# Mutating a helical minibinder against a tail assembly chaperone

The starting design is a 79-residue, three-helix minibinder that lays its first helix across a largely helical surface of its target, a tail assembly chaperone.

Target sequence: MSDQAQPTLTFNALSKLEKSAAPTPFTFGIGNKVIAFPDPLSLTPEAAEKFMAAMESSKAPTQMIRTWLTAEDADLLLSKLNMRQLGILIRQASEHYQGMLGDAGEGNASTTD

Starting design: SESMRVLLFLIMDVVILRMLIEEDGPGDPEAREILRRIRRKAKRYLRRRRERGEPPEVTRRIKALARQARRELRSFLNQ

The two are predicted to dock like this:
């Protein structure tokens, strides 16, 4: 065993750890298409900061969708849904990921704090 | 990563709060519940941060989000 060739953690090992903790994707069917809302924690650090900065400066749900989804999926979604439907969908997608990332298990037990 | 998770979901909750207030008004029970949830999550995180240490920038952003949520609801109630 050689200590010069053994990193503490490899990308393959990190990927296995992530996969075991990753939530199932939230998906929304519209027509013949299925739009996947990516796990916000699966975004690259740069993309996550861009998403958060956009939301901190703008409170518009359309901006959230455009930074969360691909341009194609965002355009389709925003062309088909009214604002009430959009709000419901965003809430469902958000609750899905909050529930699947372990905080909901803790959150269910500590919804009061 | 814990800090990023908390920040991401707080941001999403603030957007949801604004949508509820604009669509259903500040008296909406769900909007009030979302505000309480935002404040509880922020308070719990900030308490834990004192014990564990976190970057000051994340702490500042979480405090700002909690203040923003309170302002959003209060602004509509005063109209």
């Amino acid at each position: 065993m050689s200590d010069q060739a053994q990193p503490t953690l490899t990308f393959n090992a990190l990927s296995k750890l992530e996969k075991s903790a990753a939530p199932t994707p939230f998906t929304f069917g519209i027509g013949n298409k299925v739009i996947a809302f990516p796990d916000p924690l699966s975004l690259t650090p740069e993309a996550a900061e861009k998403f958060m900065a956009a939301m901190e400066s703008s409170k518009a749900p359309t901006q959230m969708i455009r930074t969360w989804l691909t341009a194609e999926d965002a355009d389709l979604l925003l062309s088909k849904l009214n604002m009430r439907q959009l709000g419901i969908l965003i809430r469902q997608a958000s609750e899905h990921y909050q529930g699947m990332l372990g905080d909901a298990g803790e959150g269910n037990a500590s919804t009061t704090d | 990563s814990e800090s990023m998770r908390v920040l991401l979901f707080l941001i999403m909750d603030v957007v949801i709060l604004r949508m509820l207030i604009e669509e259903d008004g500040p008296g909406d029970p769900e909007a009030r519940e979302i505000l309480r949830r935002i404040r509880r999550k922020a308070k719990r995180y900030l308490r834990r941060r004192r014990e564990r240490g976190e970057p000051p920038e994340v702490t500042r952003r979480i405090k700002a989000l909690a203040r923003q949520a309170r302002r959003e609801l209060r602004s509509f109630l005063n109209q």

On that helix, Leu8, Ile11, Met12 and Val15 cover a hydrophobic patch that includes the target's Phe51, Met52, Met55 and Met64. The other helices add salt bridges, from Glu30 to target Arg91, Arg37 to target Glu95, and Arg61 to target Glu49 and Glu56. All structures and effects on binding here are computed estimates, not measurements.

## Trial 1: Leu8Arg, Ile16Asp, Glu30Gln, Arg40Met

Would these four mutations leave binding unaffected? No, predicted binding drops, and the starting design remains the current lead.

Leu8 normally rests against target Pro40, Phe51 and Met52, Ile16 and Glu30 engage target Arg91, and Arg40 has no stable partner. The variant cannot be placed reliably. Putting charges at two hydrophobic contact positions is a plausible cause, though no mutation is tested alone.

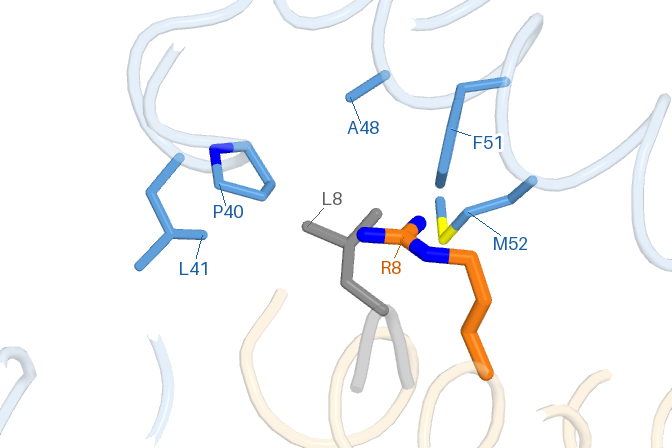
Leu8Arg overlaid on the earlier pose, with the old side chain gray, the new one orange, and target residues including Pro40, Phe51 and Met52 blue. Only one of the repeated predictions is pictured each time, with dashes for its possible hydrogen bonds; only those that persist from model to model count as bonds in the text.

## Trial 2: Val15Ala

Which is predicted to bind more tightly, the Val15Ala variant or the current lead? The variant, which takes over as lead.

Val15 touches target Met55, Pro61 and Met64, whereas alanine keeps only Met64. The binder's Met12 and Gln68 also lose contacts, so contact alone does not explain the gain. Alanine favors a helix more than β-branched valine does, and may fit this spot more easily.

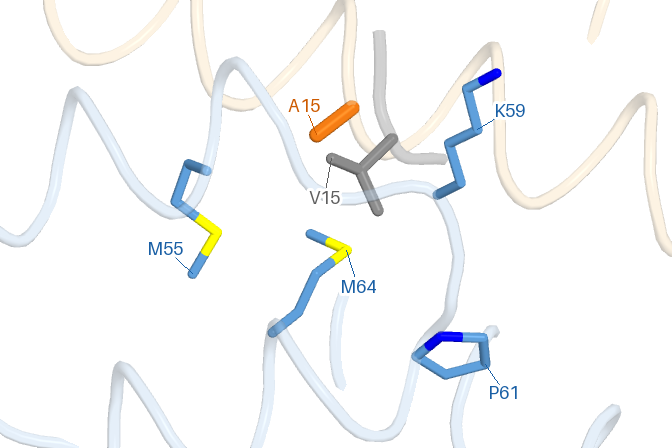
Val15Ala beside target Met55, Pro61 and Met64.

## Trial 3: Met12Ile, Arg18Lys, Glu30Asp, Glu72Tyr

With these mutations, is binding tightened or loosened? Tightened, by the prediction, and all four are carried forward.

Ile12 keeps target Phe51 but loses Trp68, and Asp30 preserves the salt bridge to target Arg91. Lys18 gives up arginine's hydrogen bond to the backbone of target Ser58, while Tyr72 grazes target Lys59 where glutamate had no lasting contact. The binder's Phe9 gains target Pro40, and Ile16 leaves target Arg91. These mixed changes single out no cause.

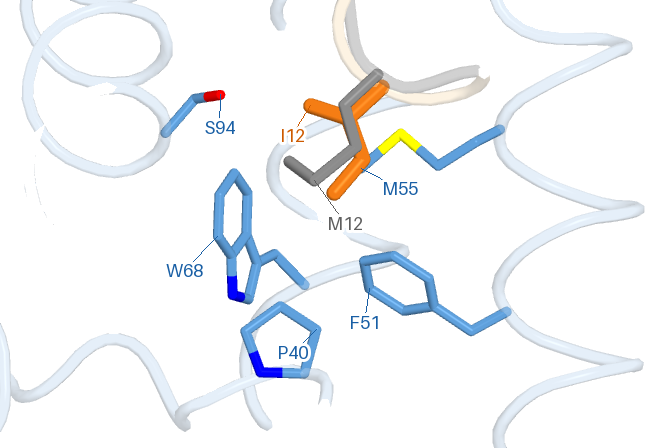
Met12Ile near target Phe51, Met55 and Trp68.

## Trial 4: Ala15Trp

Is Ala15Trp a gain, a loss or neutral for binding? A predicted loss, so alanine stays.

In the current lead, Ala15 meets target Met55 and Met64. Tryptophan adds target Lys59, Ala60, Pro61 and Ile90, including a hydrogen bond to the Lys59 backbone. However, the binder's Arg5, Ile16 and Met19 each lose a contact, suggesting that the large ring wedges the helix out of its best fit.

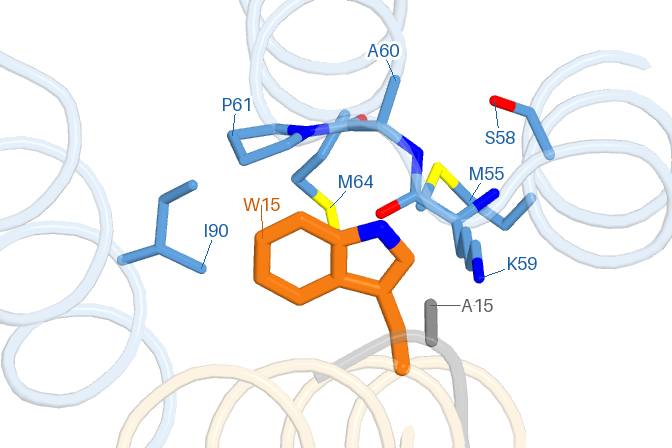
Ala15Trp among target Met55, Lys59, Pro61, Met64 and Ile90.

## Trial 5: Leu8Ile, Glu22Asn, Arg37Lys

Are these mutations likely to harm binding? No, they are predicted to help, and all three join the current lead.

Ile8 retains target Pro40 and Met52 but releases Leu41 and Phe51. Lys37 loses arginine's salt bridge to target Glu95 in this model. Asn22 hydrogen-bonds to the backbone of target Lys59, a residue that Glu22 only brushes. That bond may outweigh the losses, but its share cannot be separated.

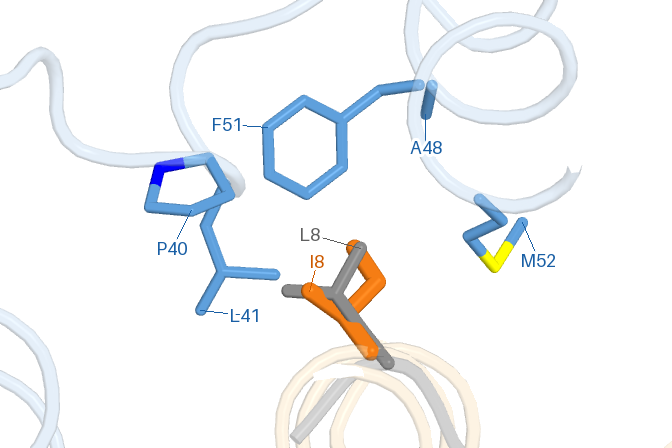
Leu8Ile near target Pro40, Leu41, Phe51 and Met52.

## Trial 6: Leu7Tyr

Can Leu7Tyr be regarded as beneficial for engaging the target? No, it is modelled as detrimental, and leucine is kept.

Both side chains lean on target Met52, so the larger, more polar ring gains no partner. Meanwhile the binder's Arg61 loses its salt bridge to target Glu56, perhaps a sign that tyrosine disturbs its surroundings.

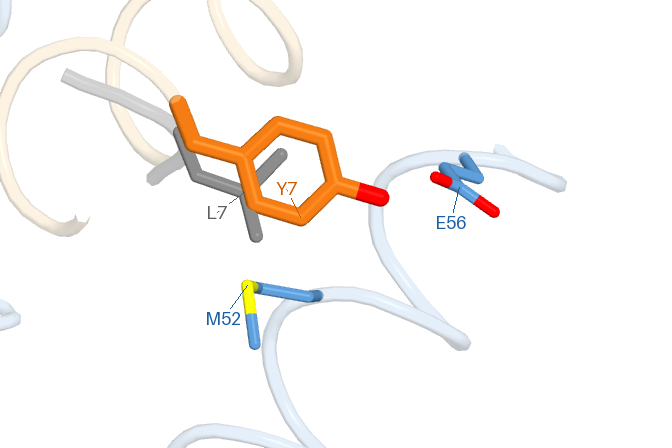
Leu7Tyr beside target Met52 and Glu56.

## Trial 7: Arg70Gln

Is it true that Arg70Gln would leave binding unaffected? Yes, predicted binding is essentially unchanged, and the current lead keeps arginine.

Neither side chain at this third-helix position holds a contact with the target, which likely explains the indifference.

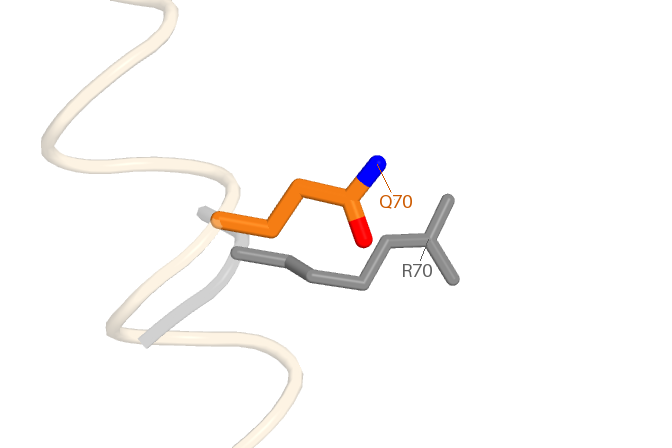
Arg70Gln, with no target residue close enough to draw.

## Trial 8: Ile11Ser

Which is expected to bind more tightly, the current lead or its Ile11Ser variant? The variant, so serine is carried forward.

Ile11 touches target Met52, Met55 and Glu56, while serine reaches only Met52. The binder's Leu65 now settles against target Glu56, although Arg61 loses its bridge to that residue. A smaller side chain may let the third helix approach the target.

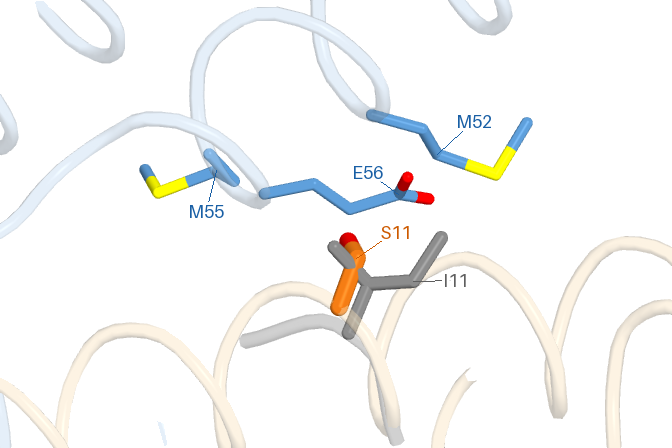
Ile11Ser facing target Met52, Met55 and Glu56.

## Trial 9: Met4Phe, Phe9Val, Ile16Lys, Leu65Phe

Do these mutations tighten or loosen binding? They loosen it greatly in the prediction and are discarded.

All four alter contacts: Met4 with target Met52, Phe9 with target Leu41, Tyr97 and Gln98, Ile16 with target Ile90 and Arg91, and Leu65 with target Glu56. No dependable pose emerges. Removing the Phe9 ring and placing a positive lysine near target Arg91 are both reasonable suspects.

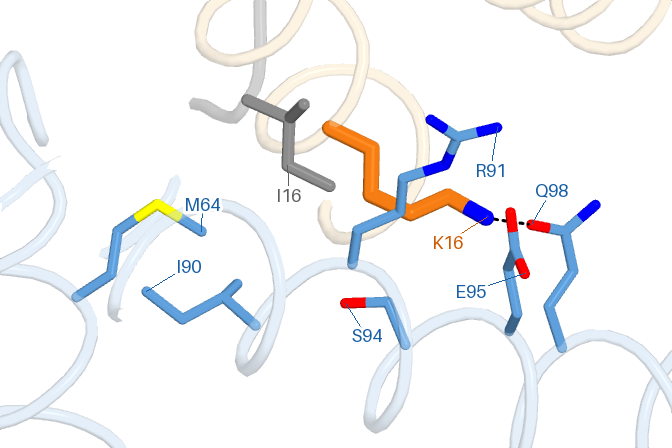
Ile16Lys near target Ile90, Arg91 and Ser94.

## Trial 10: Ser11Glu, Asp30Glu, Lys41Ala, Arg44Phe

Does this set count as a gain, a loss or neutral? A large predicted loss, so the current lead stands.

Glu11 still touches target Met52 but brings negative charge close to target Glu56, which loses its contact with the binder's Leu65. Ala41 cannot make lysine's hydrogen bond to target Gln98. Either change may matter more than Glu30, which still bridges to target Arg91, or Phe44, which loses only a faint touch on target Gly105.

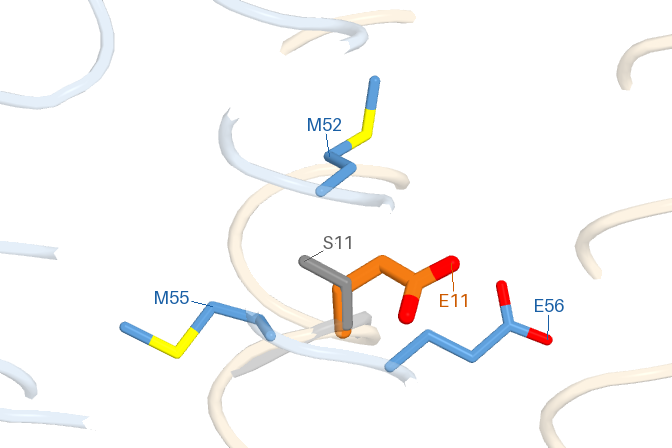
Ser11Glu beside target Met52, Met55 and Glu56.

## Trial 11: Arg5Ala, Lys18Leu, Arg61Glu

Is this trio likely to be harmful? Yes, computed binding falls sharply, and none is kept.

Ala5 still touches target Leu41. Leu18 stays against target Lys59 but loses lysine's hydrogen bond to the backbone of target Glu56, and Glu61 forfeits the salt bridge to target Glu49. Together they remove three positive charges and add a negative one, probably a poor match for these acidic residues.

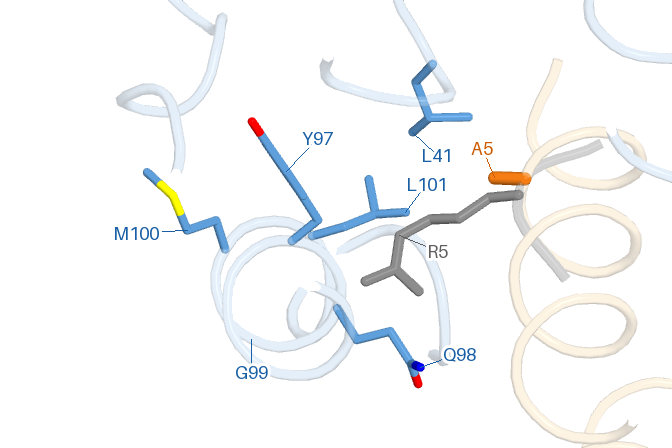
Arg5Ala near target Leu41, Tyr97 and Leu101.

## Trial 12: Tyr72Glu

Can Tyr72Glu, which restores the starting residue, be considered beneficial? No, it is predicted to be detrimental, and tyrosine stays.

Tyrosine only skims target Lys59, and glutamate makes no lasting contact. The binder's Lys18 also leaves target Lys59 and bonds to the backbone of target Ser58. Tyrosine may help organize this edge, though such light contact is a thin explanation.

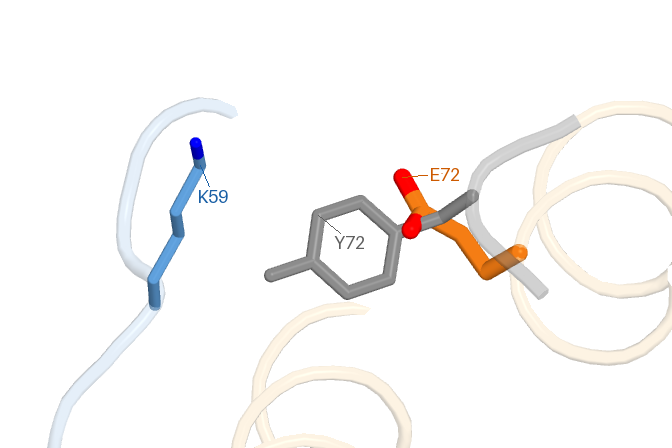
Tyr72Glu near target Lys59.

## Trial 13: Arg70Gln

With Ser11 now in place, would Arg70Gln leave binding unaffected? Yes, the prediction is about the same, and arginine is retained.

As before, neither residue engages the target.

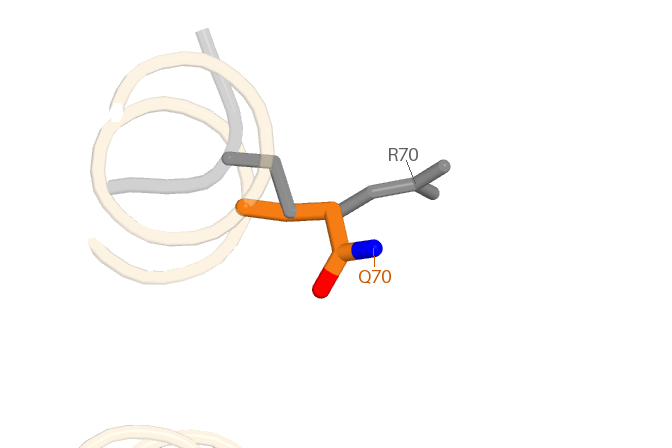
Arg70Gln, with no target residue within drawing range.

## Trial 14: Ser11Tyr, Lys18Tyr, Met19Ile, Tyr72Gln

Which is modelled to bind more tightly, this variant or the current lead? The current lead, by a wide margin, so it stays.

The mutations replace Ser11 against target Met52, Lys18 against target Glu56 and Lys59, Met19 against target Pro61 and Gly87, and Tyr72 near target Lys59. The variant's placement is too uncertain to read new contacts. Crowding at position 11 would agree with the Ile11Ser result, but any of the four could contribute.

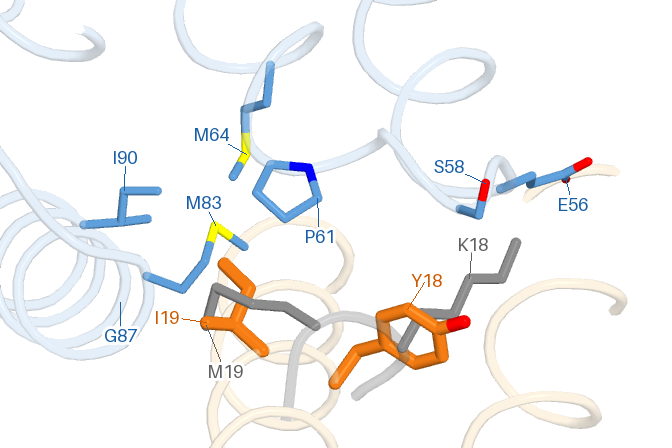
Met19Ile and Lys18Tyr near target Glu56, Ser58, Pro61 and Gly87.

## Trial 15: Glu33Ala, Tyr45Phe, Ile62Ala

With these three mutations, is binding tighter or looser? Looser, going by the prediction, and they are dropped.

None of these positions steadily contacts the target before or after. Elsewhere, the binder's Met4 gains target Ala48 and Arg61 regains target Glu56, so the contacts do not explain the loss. Weaker packing within the binder is one possibility.

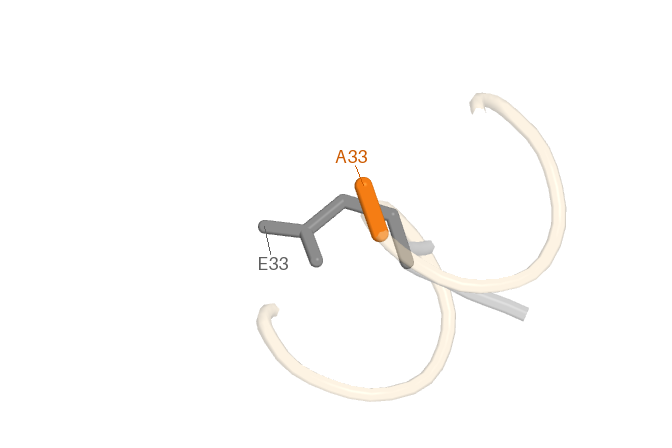
Glu33Ala, with no target residue near enough to show.

## Trial 16: Thr59Ala

Is Thr59Ala a gain, a loss or neutral? Neutral in the prediction, and threonine remains.

Neither residue at this third-helix position has a stable target partner, so there is presumably little to disturb.

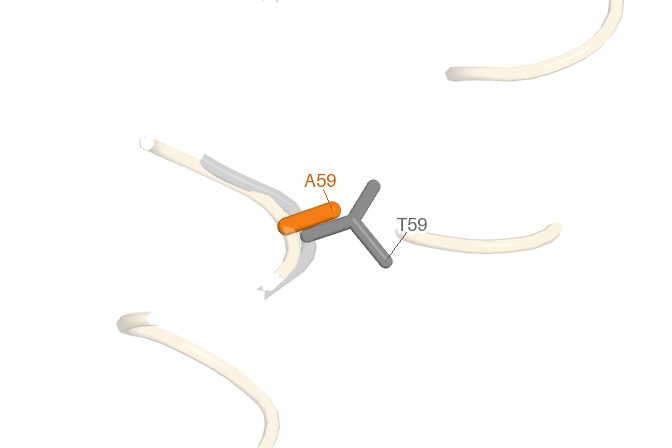
Thr59Ala, with no target residue close enough to appear.

## The best design and what the target favors

The best design is the lead from trial 8, predicted to bind far better than the start, with a confidently modelled interface. It carries Leu8Ile, Ile11Ser, Met12Ile, Val15Ala, Arg18Lys, Glu22Asn, Glu30Asp, Arg37Lys and Glu72Tyr.

Final design: SESMRVLIFLSIDVAILKMLINEDGPGDPDAREILRKIRRKAKRYLRRRRERGEPPEVTRRIKALARQARRYLRSFLNQ

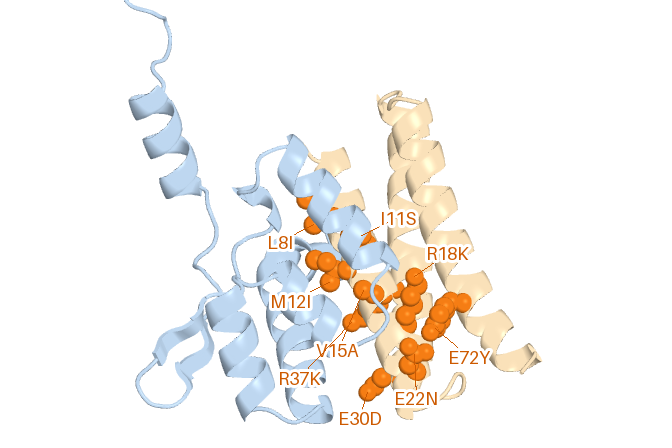
The final complex, with the target pale blue, the binder pale orange and side chains that differ from the start as orange spheres.

The predictions favor a hydrophobic face on the binder's first helix. Met4, Ile8 and Ile12 cover the patch around target Phe51 and Met52, aromatic Phe9 meets target Leu41 and Tyr97, Ile16 lies on target Ile90 and Arg91, and Met19 reaches target Pro61 and Gly87. Within that face, single mutations favor small residues, serine at 11 and alanine at 15, even though larger ones touch more of the target.

Around this core, the favored design supplies polar partners. Asp30, Lys37 and Arg61 form salt bridges with target Arg91, Glu95 and Glu49 respectively in the final model. Asp13 and Lys41 hydrogen-bond to target Gln98, while Lys18 and Asn22 bond to the target backbone at Glu56 and Lys59.

The predictions argue against bulk at binder positions 11 and 15, tyrosine at 7 and glutamate at 72. With less certainty, because those mutations come in groups, they also disfavor charges at 8 and 16, acidic residues facing target Glu49 or Glu56, and removing the Phe9 ring or the hydrogen-bonding lysines at the rim.